Researcher: The target is the energy transducer TonB from Paludibaculum, possibly just one domain of it.

Target sequence: MRIILPLFALLTWGNAASVQQPCKVGGDVSTPIPIVREEPVYTQAARAARINGTVFLTLVVDETGVPAQIKVERWQLKKKRGGKLVSDPMGLDQAAIGAVGQWRFRPARKDGQLVPVRAKVEITFRQ

Starting minibinder: NVEYVYTGLYIPVETSRGPAYFRFRWMRRRDENGVEEIDAPPELVDEESFERAREEGNSDEEFERFLRER

This is the structural model for those sequences.
């Protein structure tokens, strides 16, 4: 004997905004709010090498407030103030990913619906 | 002995004046005595101002400004 589901129950997850591109904040779309902001670890390798600078990331805050599609786009790192840019992040890229992956947001809403929103993140490590 | 981790989180926003970012900023200062966290109020930054600052390579200057204004 099958249980007959309500009609709107058949439509809930099948037409969720999860298949759409992330929404843009503004008008009827609210901004997500960071509520858990785990600190990136200044790696021992980067600390010992005196690597300082910024890692640039993009991500999507999904409908549940969880970061997704986390990507390091680039970095601008130097061995010291005034030094040359370095190509080896000494694990700071992975540290940034690890921390951001643990972030949590109050999700964005559009007309009462939870929606994904794109974000950019810049993390500067300084000693 | 002092380490800083300074974070800028930028949410793209459409405004009547054009594209912008809603910016959240915070810094964590770590030393032998512990960790201090400092937040700035969220604010709107127009896209042109954001791109100009990044093009000039002034992430260090932004960090120094934040530190000074705490």
């Amino acid at each position: 004997m099958r249980i007959i589901l309500p009609l709107f129950a058949l439509l809930t997850w099948g037409n969720a905004a999860s298949v759409q591109q992330p929404c843009k904040v503004g008008g009827d779309v609210s901004t997500p709010i960071p509520i858990v902001r785990e600190e990136p670890v200044y790696t021992q390798a980067a600390r010992a090498a005196r690597i300082n600078g910024t890692v640039f990331l993009t991500l999507v805050v999904d409908e549940t407030g969880v970061p997704a599609q986390i990507k390091v786009e680039r970095w601008q790192l130097k061995k010291k103030r005034g030094g040359k840019l370095v190509s080896d992040p000494m694990g700071l890229d992975q540290a940034a990913i690890g921390a951001v992956g643990q972030w949590r947001f109050r999700p964005a809403r559009k007309d009462g619906q939870l929606v994904p929103v794109r974000a950019k993140v810049e993390i500067t490590f300084r000693q | 002995n002092v380490e800083y981790v300074y974070t800028g989180l930028y949410i793209p926003v459409e405004t009547s004046r054009g594209p912008a970012y809603f910016r959240f900023r915070w810094m964590r200062r770590r030393d032998e005595n512990g960790v201090e966290e400092i937040d700035a109020p969220p604010e709107l930054v127009d896209e042109e101002s954001f791109e100009r600052a990044r093009e000039e390579g002034n992430s260090d200057e932004e960090f120094e400004r934040f530190l000074r204004e705490r």

All structures and binding effects here are computed estimates that experiments would have to confirm.

The first variant changes binder Pro12 to Lys. The proline lies in the first strand, against the target's Lys24 and Arg118. Does this give stronger binding than the starting baseline?

Modeller: No, predicted binding matches the baseline. Lysine has the backbone NH that proline lacks, and its backbone hydrogen-bonds with that of Arg118. Binder Ile11 meanwhile trades target Val25 and Ala119 for Val117, so gains and losses may cancel. Pro12 stays.

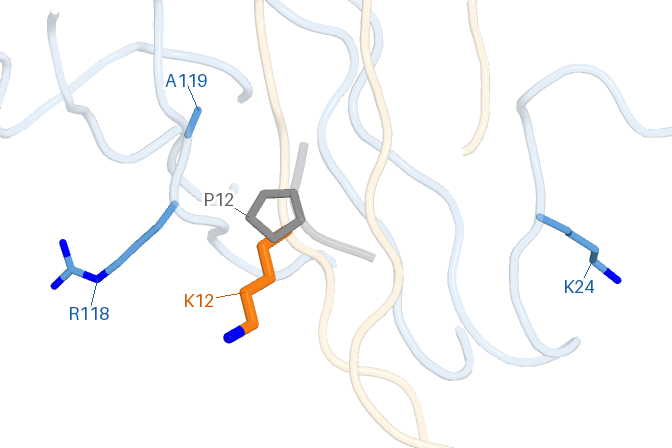
Pro12 to Lys near target Lys24, Arg118 and Ala119, with the old side chain gray, the new one orange and target residues blue. Dashes in these pictures mark polar contacts in a single prediction; some don't hold up in repeat predictions, and the text doesn't count them.

Researcher: Binder Arg54, in the first helix, rests on target Phe56 and forms a salt bridge with Glu122, close to the positive Arg74 and Lys120. How does Arg54 to Lys change binding?

Modeller: It leaves predicted binding as is. Lysine keeps the Phe56 contact, leans on Arg74 and makes backbone hydrogen bonds to Arg74 and Gln76. These may offset the lost salt bridge. The baseline is unchanged.

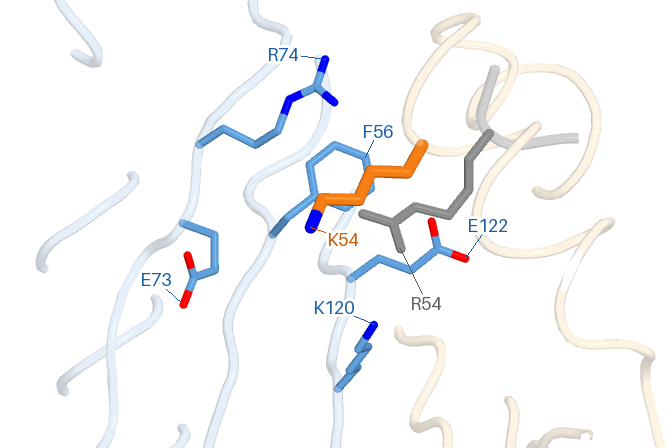
Arg54 to Lys, with target Phe56, Arg74, Lys120 and Glu122.

Researcher: In the binder's second strand, Arg30 forms a salt bridge with target Glu39. Is Arg30 to Phe positive, negative or null for affinity?

Modeller: Most likely null, by the prediction. Phenylalanine finds no lasting contact, but binder Trp26 picks up a hydrogen bond to Glu39, which may compensate. We keep the arginine.

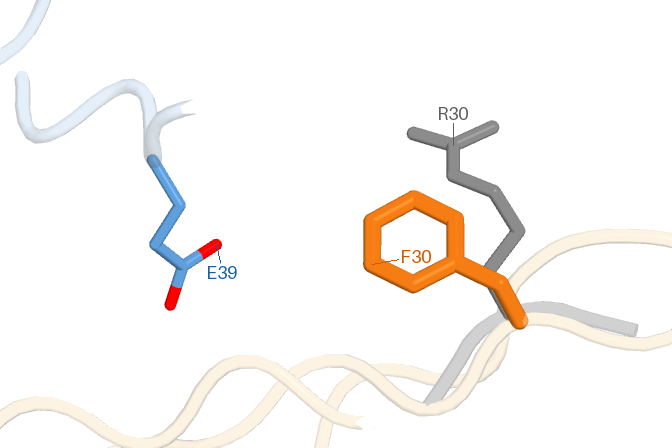
Arg30 to Phe, with target Glu39.

Researcher: That Trp26 sits against the target's Arg37 and Trp103. What would you anticipate from Trp26 to Asp?

Modeller: Essentially no change in modelled binding. Aspartate only grazes Arg37, and binder Glu37 loses its salt bridge to that arginine, while binder Ser59 gains contacts with target Phe56 and Gln76. The large ring seems dispensable, though the substitution isn't adopted.

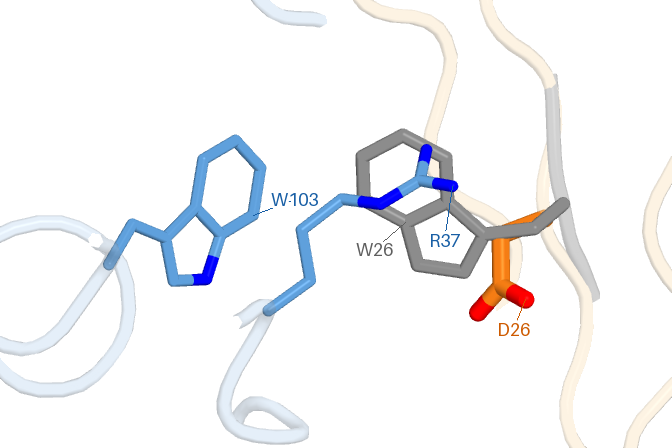
Trp26 to Asp, with target Arg37 and Trp103.

Researcher: Binder Tyr21, also in the second strand, both touches and hydrogen-bonds to target Lys120. How would Tyr21 to Phe change the interaction?

Modeller: It likely wouldn't, according to the prediction. The ring still lies against Lys120, so the missing hydroxyl apparently contributes little. Tyr21 remains.

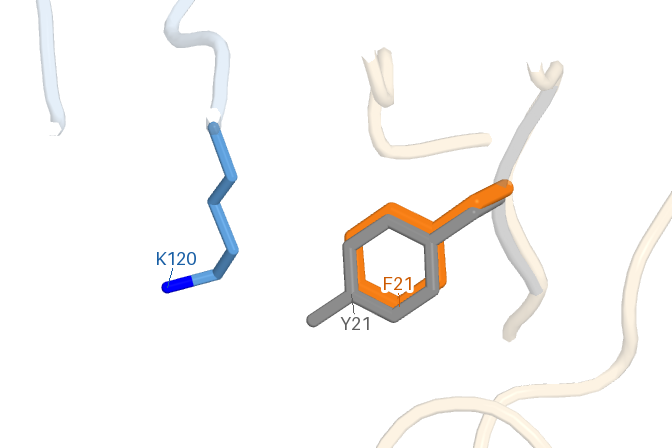
Tyr21 to Phe, with target Lys120.

Researcher: Next door, binder Phe22 contacts target Thr31. Does Phe22 to Tyr strengthen binding?

Modeller: No, computed binding stays level. Tyrosine makes the same contact, and its hydroxyl finds no partner on the target. We continue with the starting design.

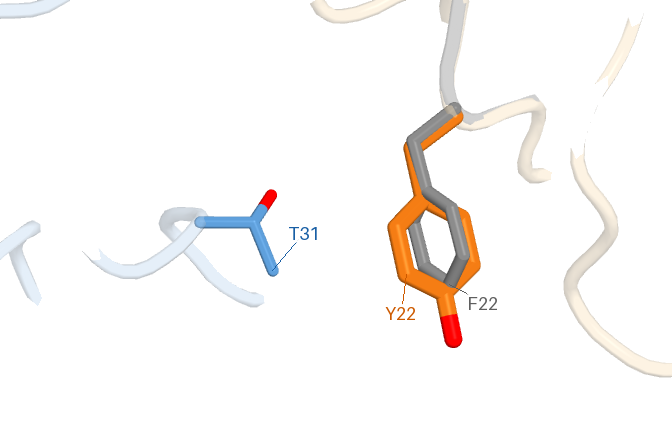
Phe22 to Tyr, with target Thr31.

Researcher: Back to binder Arg54, on target Phe56 and paired with Glu122. What does Arg54 to Trp do to binding?

Modeller: It boosts predicted binding. Tryptophan lies against the target's Phe56, Lys120 and Val121 and makes a backbone hydrogen bond to Arg74. Binder Tyr10 gains a hydrogen bond to Glu122, while Tyr21 lets go of Lys120.

A broad ring probably covers this face of the target's sheet better than a flexible, charged chain. Removing a positive charge near Arg74 and Lys120 may help too. Lysine also made a backbone bond to Arg74 without benefit, so that bond is unlikely to be the whole reason. Trp54 enters the baseline.

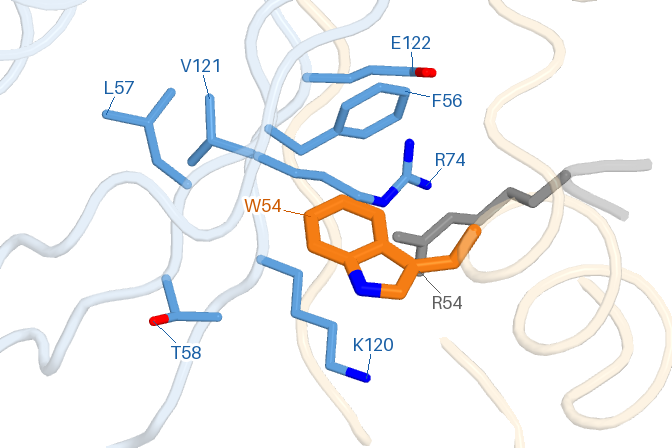
Arg54 to Trp, with target Phe56, Arg74, Lys120, Val121 and Glu122.

Researcher: Now the binder takes Glu3 to Asp, Pro12 to Gly and Phe63 to Leu together. Glu3 touches target Tyr42 and Arg47, forming a salt bridge with the latter. Pro12 now only brushes Lys24, Val25 and Arg118, and Phe63, in the second helix, rests on Thr124 and Arg126. How do you rate the set for affinity?

Modeller: Negative, the prediction says. Asp3 keeps the salt bridge but has less contact with Arg47, Leu63 loses Thr124, and Gly12 hardly reaches Arg118. Binder Ile11 and Val13 both leave target Val25. Glycine may loosen the strand, but no single substitution can be blamed. None is kept.

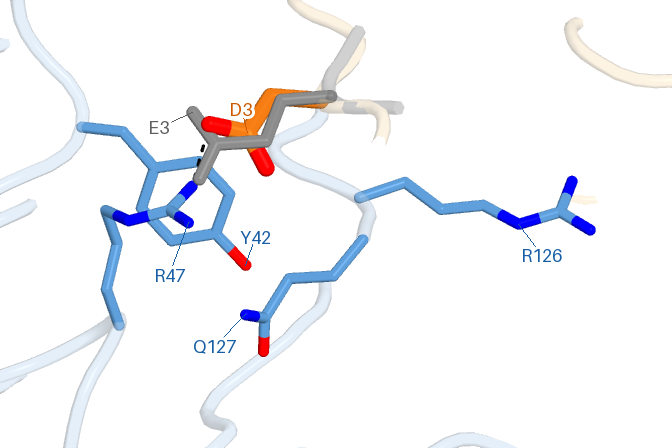
Glu3 to Asp, with target Tyr42, Arg47, Arg126 and Gln127, and the old binder laid onto the new pose.

Researcher: Consider Tyr4 to Phe, Leu9 to Tyr and Pro12 to Val, all in the binder's first strand. Tyr4 pairs its backbone with target Arg126 and leans on that residue, Leu9 sits against Pro34 and Phe105, and Pro12 makes only its glancing contacts. What would you expect?

Modeller: A large decline in predicted binding. Phe4 keeps only the backbone bond, and Val12 gains one with Arg118. Tyr9 leaves Pro34 and meets Trp103, Phe105 and Val121, while binder Tyr10 loses its hold on Glu122. A bulkier, hydroxyl-bearing ring may fit poorly in leucine's hydrophobic site, though that substitution isn't isolated. The baseline stands.

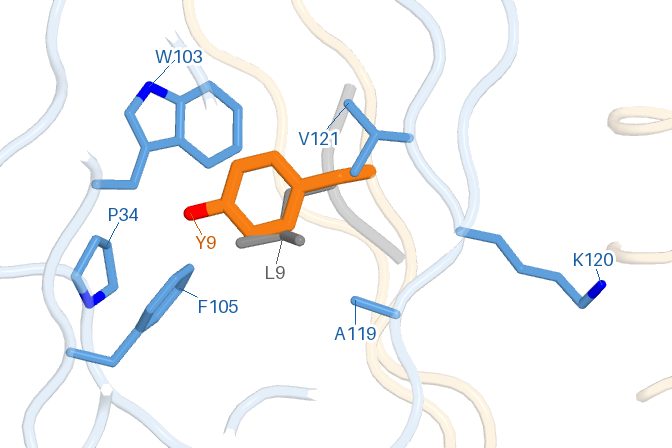
Leu9 to Tyr, with target Pro34, Trp103, Phe105 and Val121.

Researcher: In the same strand, binder Val5 nestles against target Pro40 and Phe125. How would Val5 to Ile affect the interaction?

Modeller: No real change is predicted. Isoleucine touches the same two residues, so the extra carbon seems to fit without adding anything. Val5 stays.

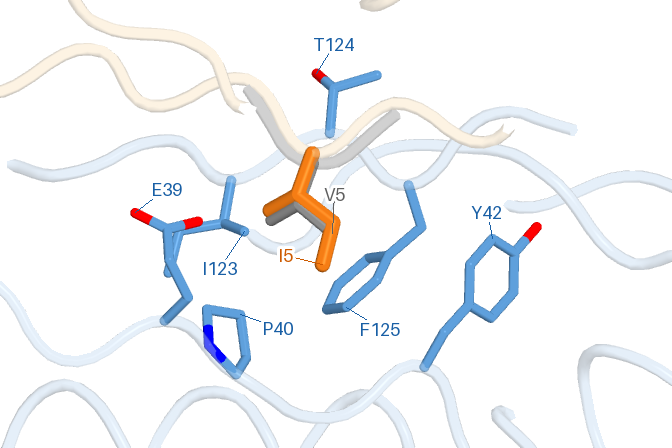
Val5 to Ile, with target Glu39, Pro40 and Phe125.

Researcher: Take binder Val2 to Thr, Tyr6 to Phe and Phe63 to Leu. Val2, in a loop, skims target Arg126 and Gln127. Tyr6 touches Glu122 and Thr124 and pairs with the Thr124 backbone, while Phe63 lies on Thr124 and Arg126. Does this variant bind more strongly?

Modeller: No, it is predicted to match the baseline and isn't adopted. Thr2 remains peripheral, Phe6 keeps just the backbone bond, and Leu63 touches only Arg126. Binder Glu64 loses its salt bridge to Arg126, but Asn58 gains a hydrogen bond to target Thr124. Leu63 is tolerated here, which hints that it wasn't solely behind the earlier decline.

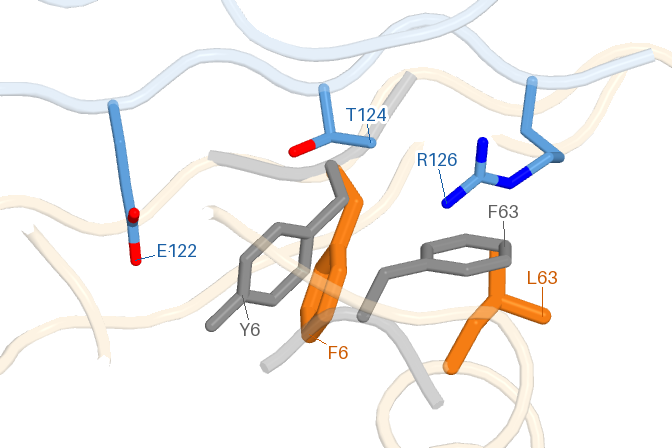
Tyr6 to Phe and Phe63 to Leu, with target Glu122, Thr124 and Arg126.

Researcher: Next are binder Val5 to Ala, Glu55 to Asp and Glu62 to Arg. Val5 contacts target Pro40 and Phe125. In the helices, Glu55 scarcely meets Arg74, and Glu62 sits against the like-charged Glu122. What is the effect on binding?

Modeller: They leave computed binding as is. Ala5 loses Phe125, Asp55 stays marginal, and Arg62 forms a salt bridge with Glu122. Better charge pairing might offset poorer packing, or neither may matter much. We keep the baseline.

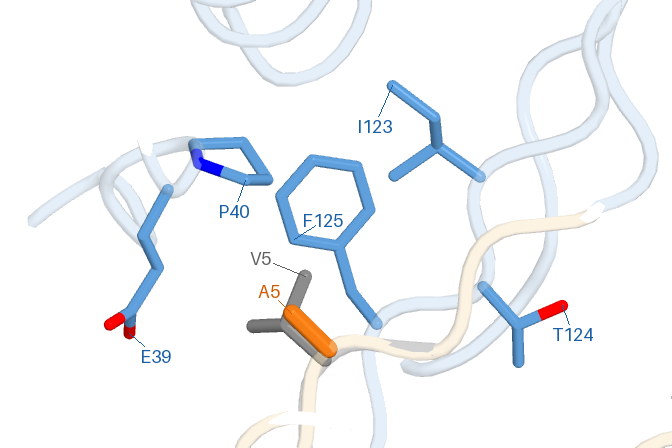
Val5 to Ala, with target Glu39, Pro40 and Phe125.

Researcher: With Trp54 present, binder Phe22 still rests on target Thr31. How do you rate Phe22 to Tyr in this setting?

Modeller: Null for predicted affinity. The ring again contacts Thr31, and the hydroxyl seems to add nothing. Phe22 remains.

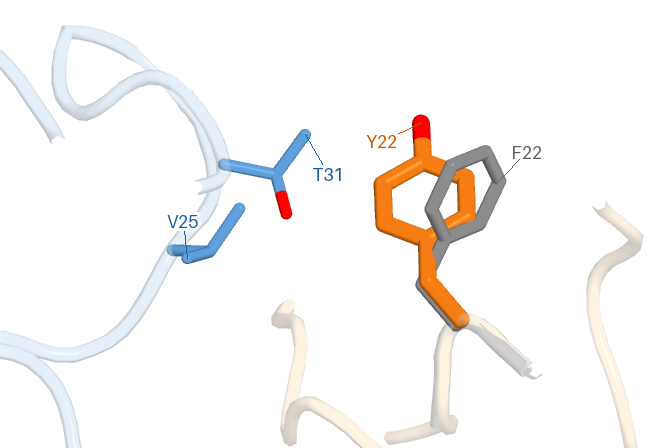
Phe22 to Tyr, with target Val25 and Thr31.

Researcher: Suppose the binder has Pro12 to Gly, Glu14 to Leu and Glu62 to Asp. Pro12 has its faint contacts, and Glu62 adjoins target Glu122. Glu14, in the first strand, forms a salt bridge with target Lys24 and a backbone bond with Val25. What do you anticipate?

Modeller: A decline in modelled binding, so all three are dropped. Leu14 loses both interactions and only brushes Val29 and Lys110. Gly12 makes little contact, and Asp62 still faces a like charge. Binder Ile11 and Val13 also leave Val25, suggesting that this end of the strand loses its anchor. Both variants containing Gly12 fare worse, but each carries other changes.

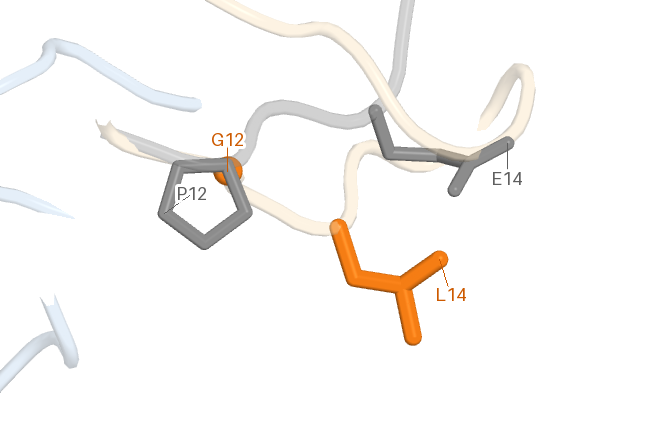
Glu14 to Leu and Pro12 to Gly, with the old binder laid onto the new pose and no target residue close enough to draw.

Researcher: What about binder Gly8 to Gln, Tyr10 to Phe and Ala53 to Thr? Gly8 pairs with the backbone of target Glu122. Tyr10 pairs with that of Lys120, touches both residues and hydrogen-bonds to Glu122. Ala53, in the first helix, has no stable contact. How would the interaction change?

Modeller: It is predicted to strengthen. Both backbone pairings survive, and Phe10 still lies on Glu122. Its hydroxyl bond is gone, but Gln8 and Thr53 each hydrogen-bond to that glutamate. Binder Trp54 loses Val121 while gaining Thr58, Glu73 and a backbone bond to Glu122.

Surrounding the glutamate with neutral hydrogen-bond donors plausibly helps, as may the resettled tryptophan, though the credit can't be divided. All three substitutions join the baseline.

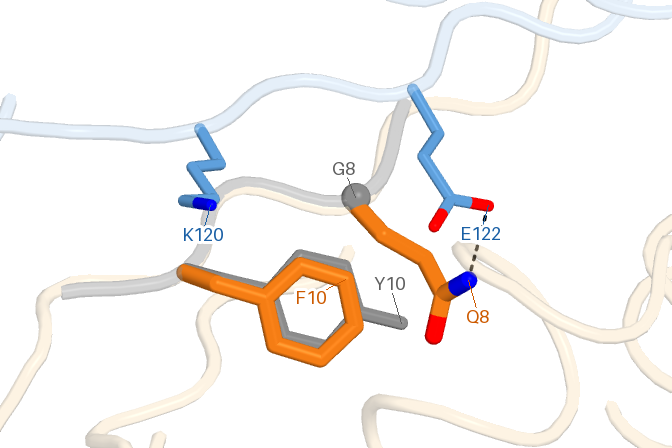
Tyr10 to Phe and Gly8 to Gln, with target Lys120 and Glu122.

Researcher: Binder Tyr6 lies on target Thr124 and pairs with its backbone. Does Tyr6 to Phe alone give stronger binding?

Modeller: No, predicted binding matches the baseline. Phenylalanine preserves both contacts, so the hydroxyl looks unnecessary. Tyr6 stays.

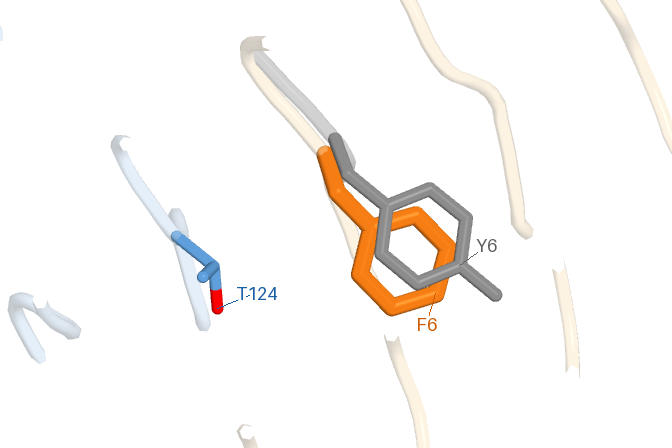
Tyr6 to Phe, with target Thr124.

Researcher: Binder Arg28, in the second strand, touches target Glu39. What does Arg28 to Asn do?

Modeller: It leaves modelled binding unchanged. Asparagine also touches Glu39, and the arginine has no salt bridge to lose, which may explain the tolerance. It isn't carried forward.

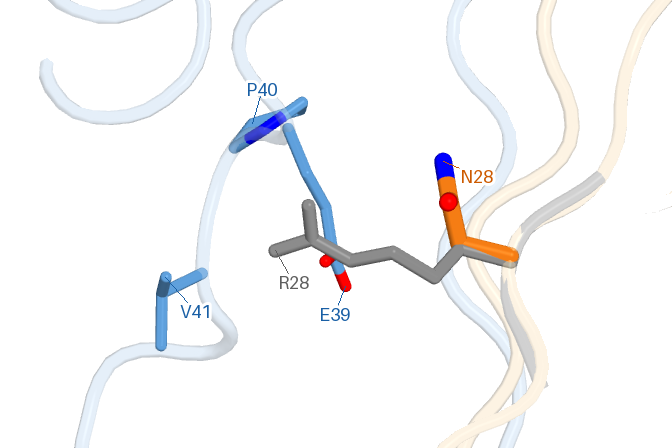
Arg28 to Asn, with target Glu39, Pro40 and Val41.

Researcher: Binder Phe22 now contacts target Val25 as well as Thr31. Is Phe22 to Gln positive, negative or null?

Modeller: Null, most likely, for computed affinity. Glutamine only grazes Thr31, so the ring's contacts appear to count for little. The baseline holds.

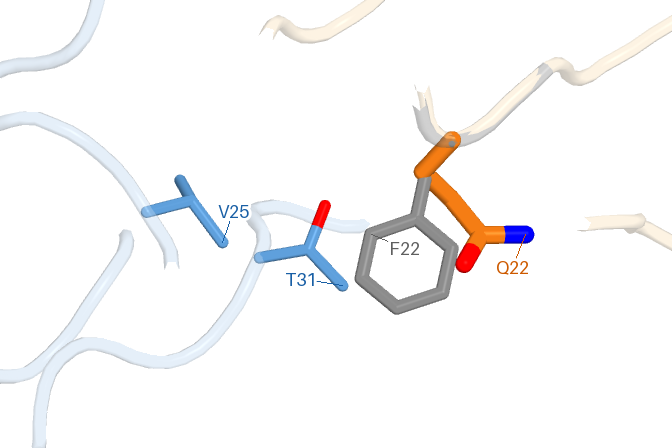
Phe22 to Gln, with target Val25 and Thr31.

Researcher: Which design comes out best overall?

Modeller: The one with Gly8 to Gln, Tyr10 to Phe, Ala53 to Thr and Arg54 to Trp. It is predicted to bind better than the start, with a confidently modelled interface.

Its sequence is: NVEYVYTQLFIPVETSRGPAYFRFRWMRRRDENGVEEIDAPPELVDEESFERTWEEGNSDEEFERFLRER

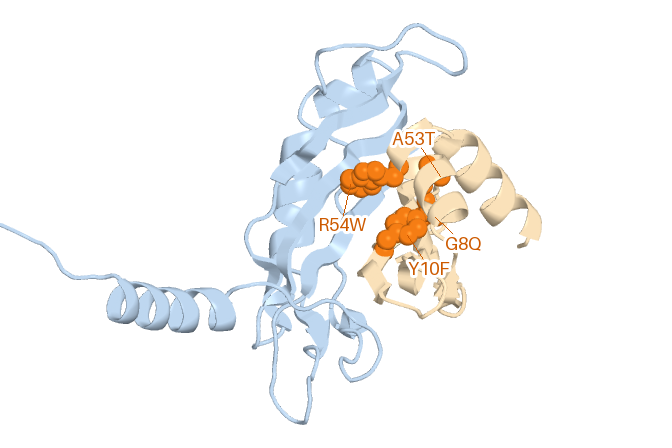
The final complex, with the target pale blue, the binder pale orange and side chains that differ from the start as orange spheres.

Researcher: What does this target want from a binder?

Modeller: The predictions favor a strand that extends the target's sheet, with binder positions 4, 6, 8 and 10 pairing with the backbone of target Arg126, Thr124, Glu122 and Lys120. Between and beside them, the best design keeps aliphatic side chains: Val5 at target Pro40 and Phe125, Leu9 at Pro34 and Phe105, and Ile11 at Val25, Pro32 and Ala119. Binder Glu3 and Glu14 hold the ends, at target Arg47 and at Lys24 and Val25.

The clearest single preference is tryptophan at binder position 54, over target Phe56 and Lys120. Neutral donors at 8 and 53 around target Glu122 are favored as a set with Phe10. Binder positions 5, 6, 21, 22, 26, 28 and 30 tolerate the substitutions tried without any predicted gain.

The predictions argue against tyrosine at 9, glycine at 12 and leucine at 14, although each appears only alongside other substitutions. All three weaker variants alter the first strand at several positions, so that is where most caution is warranted.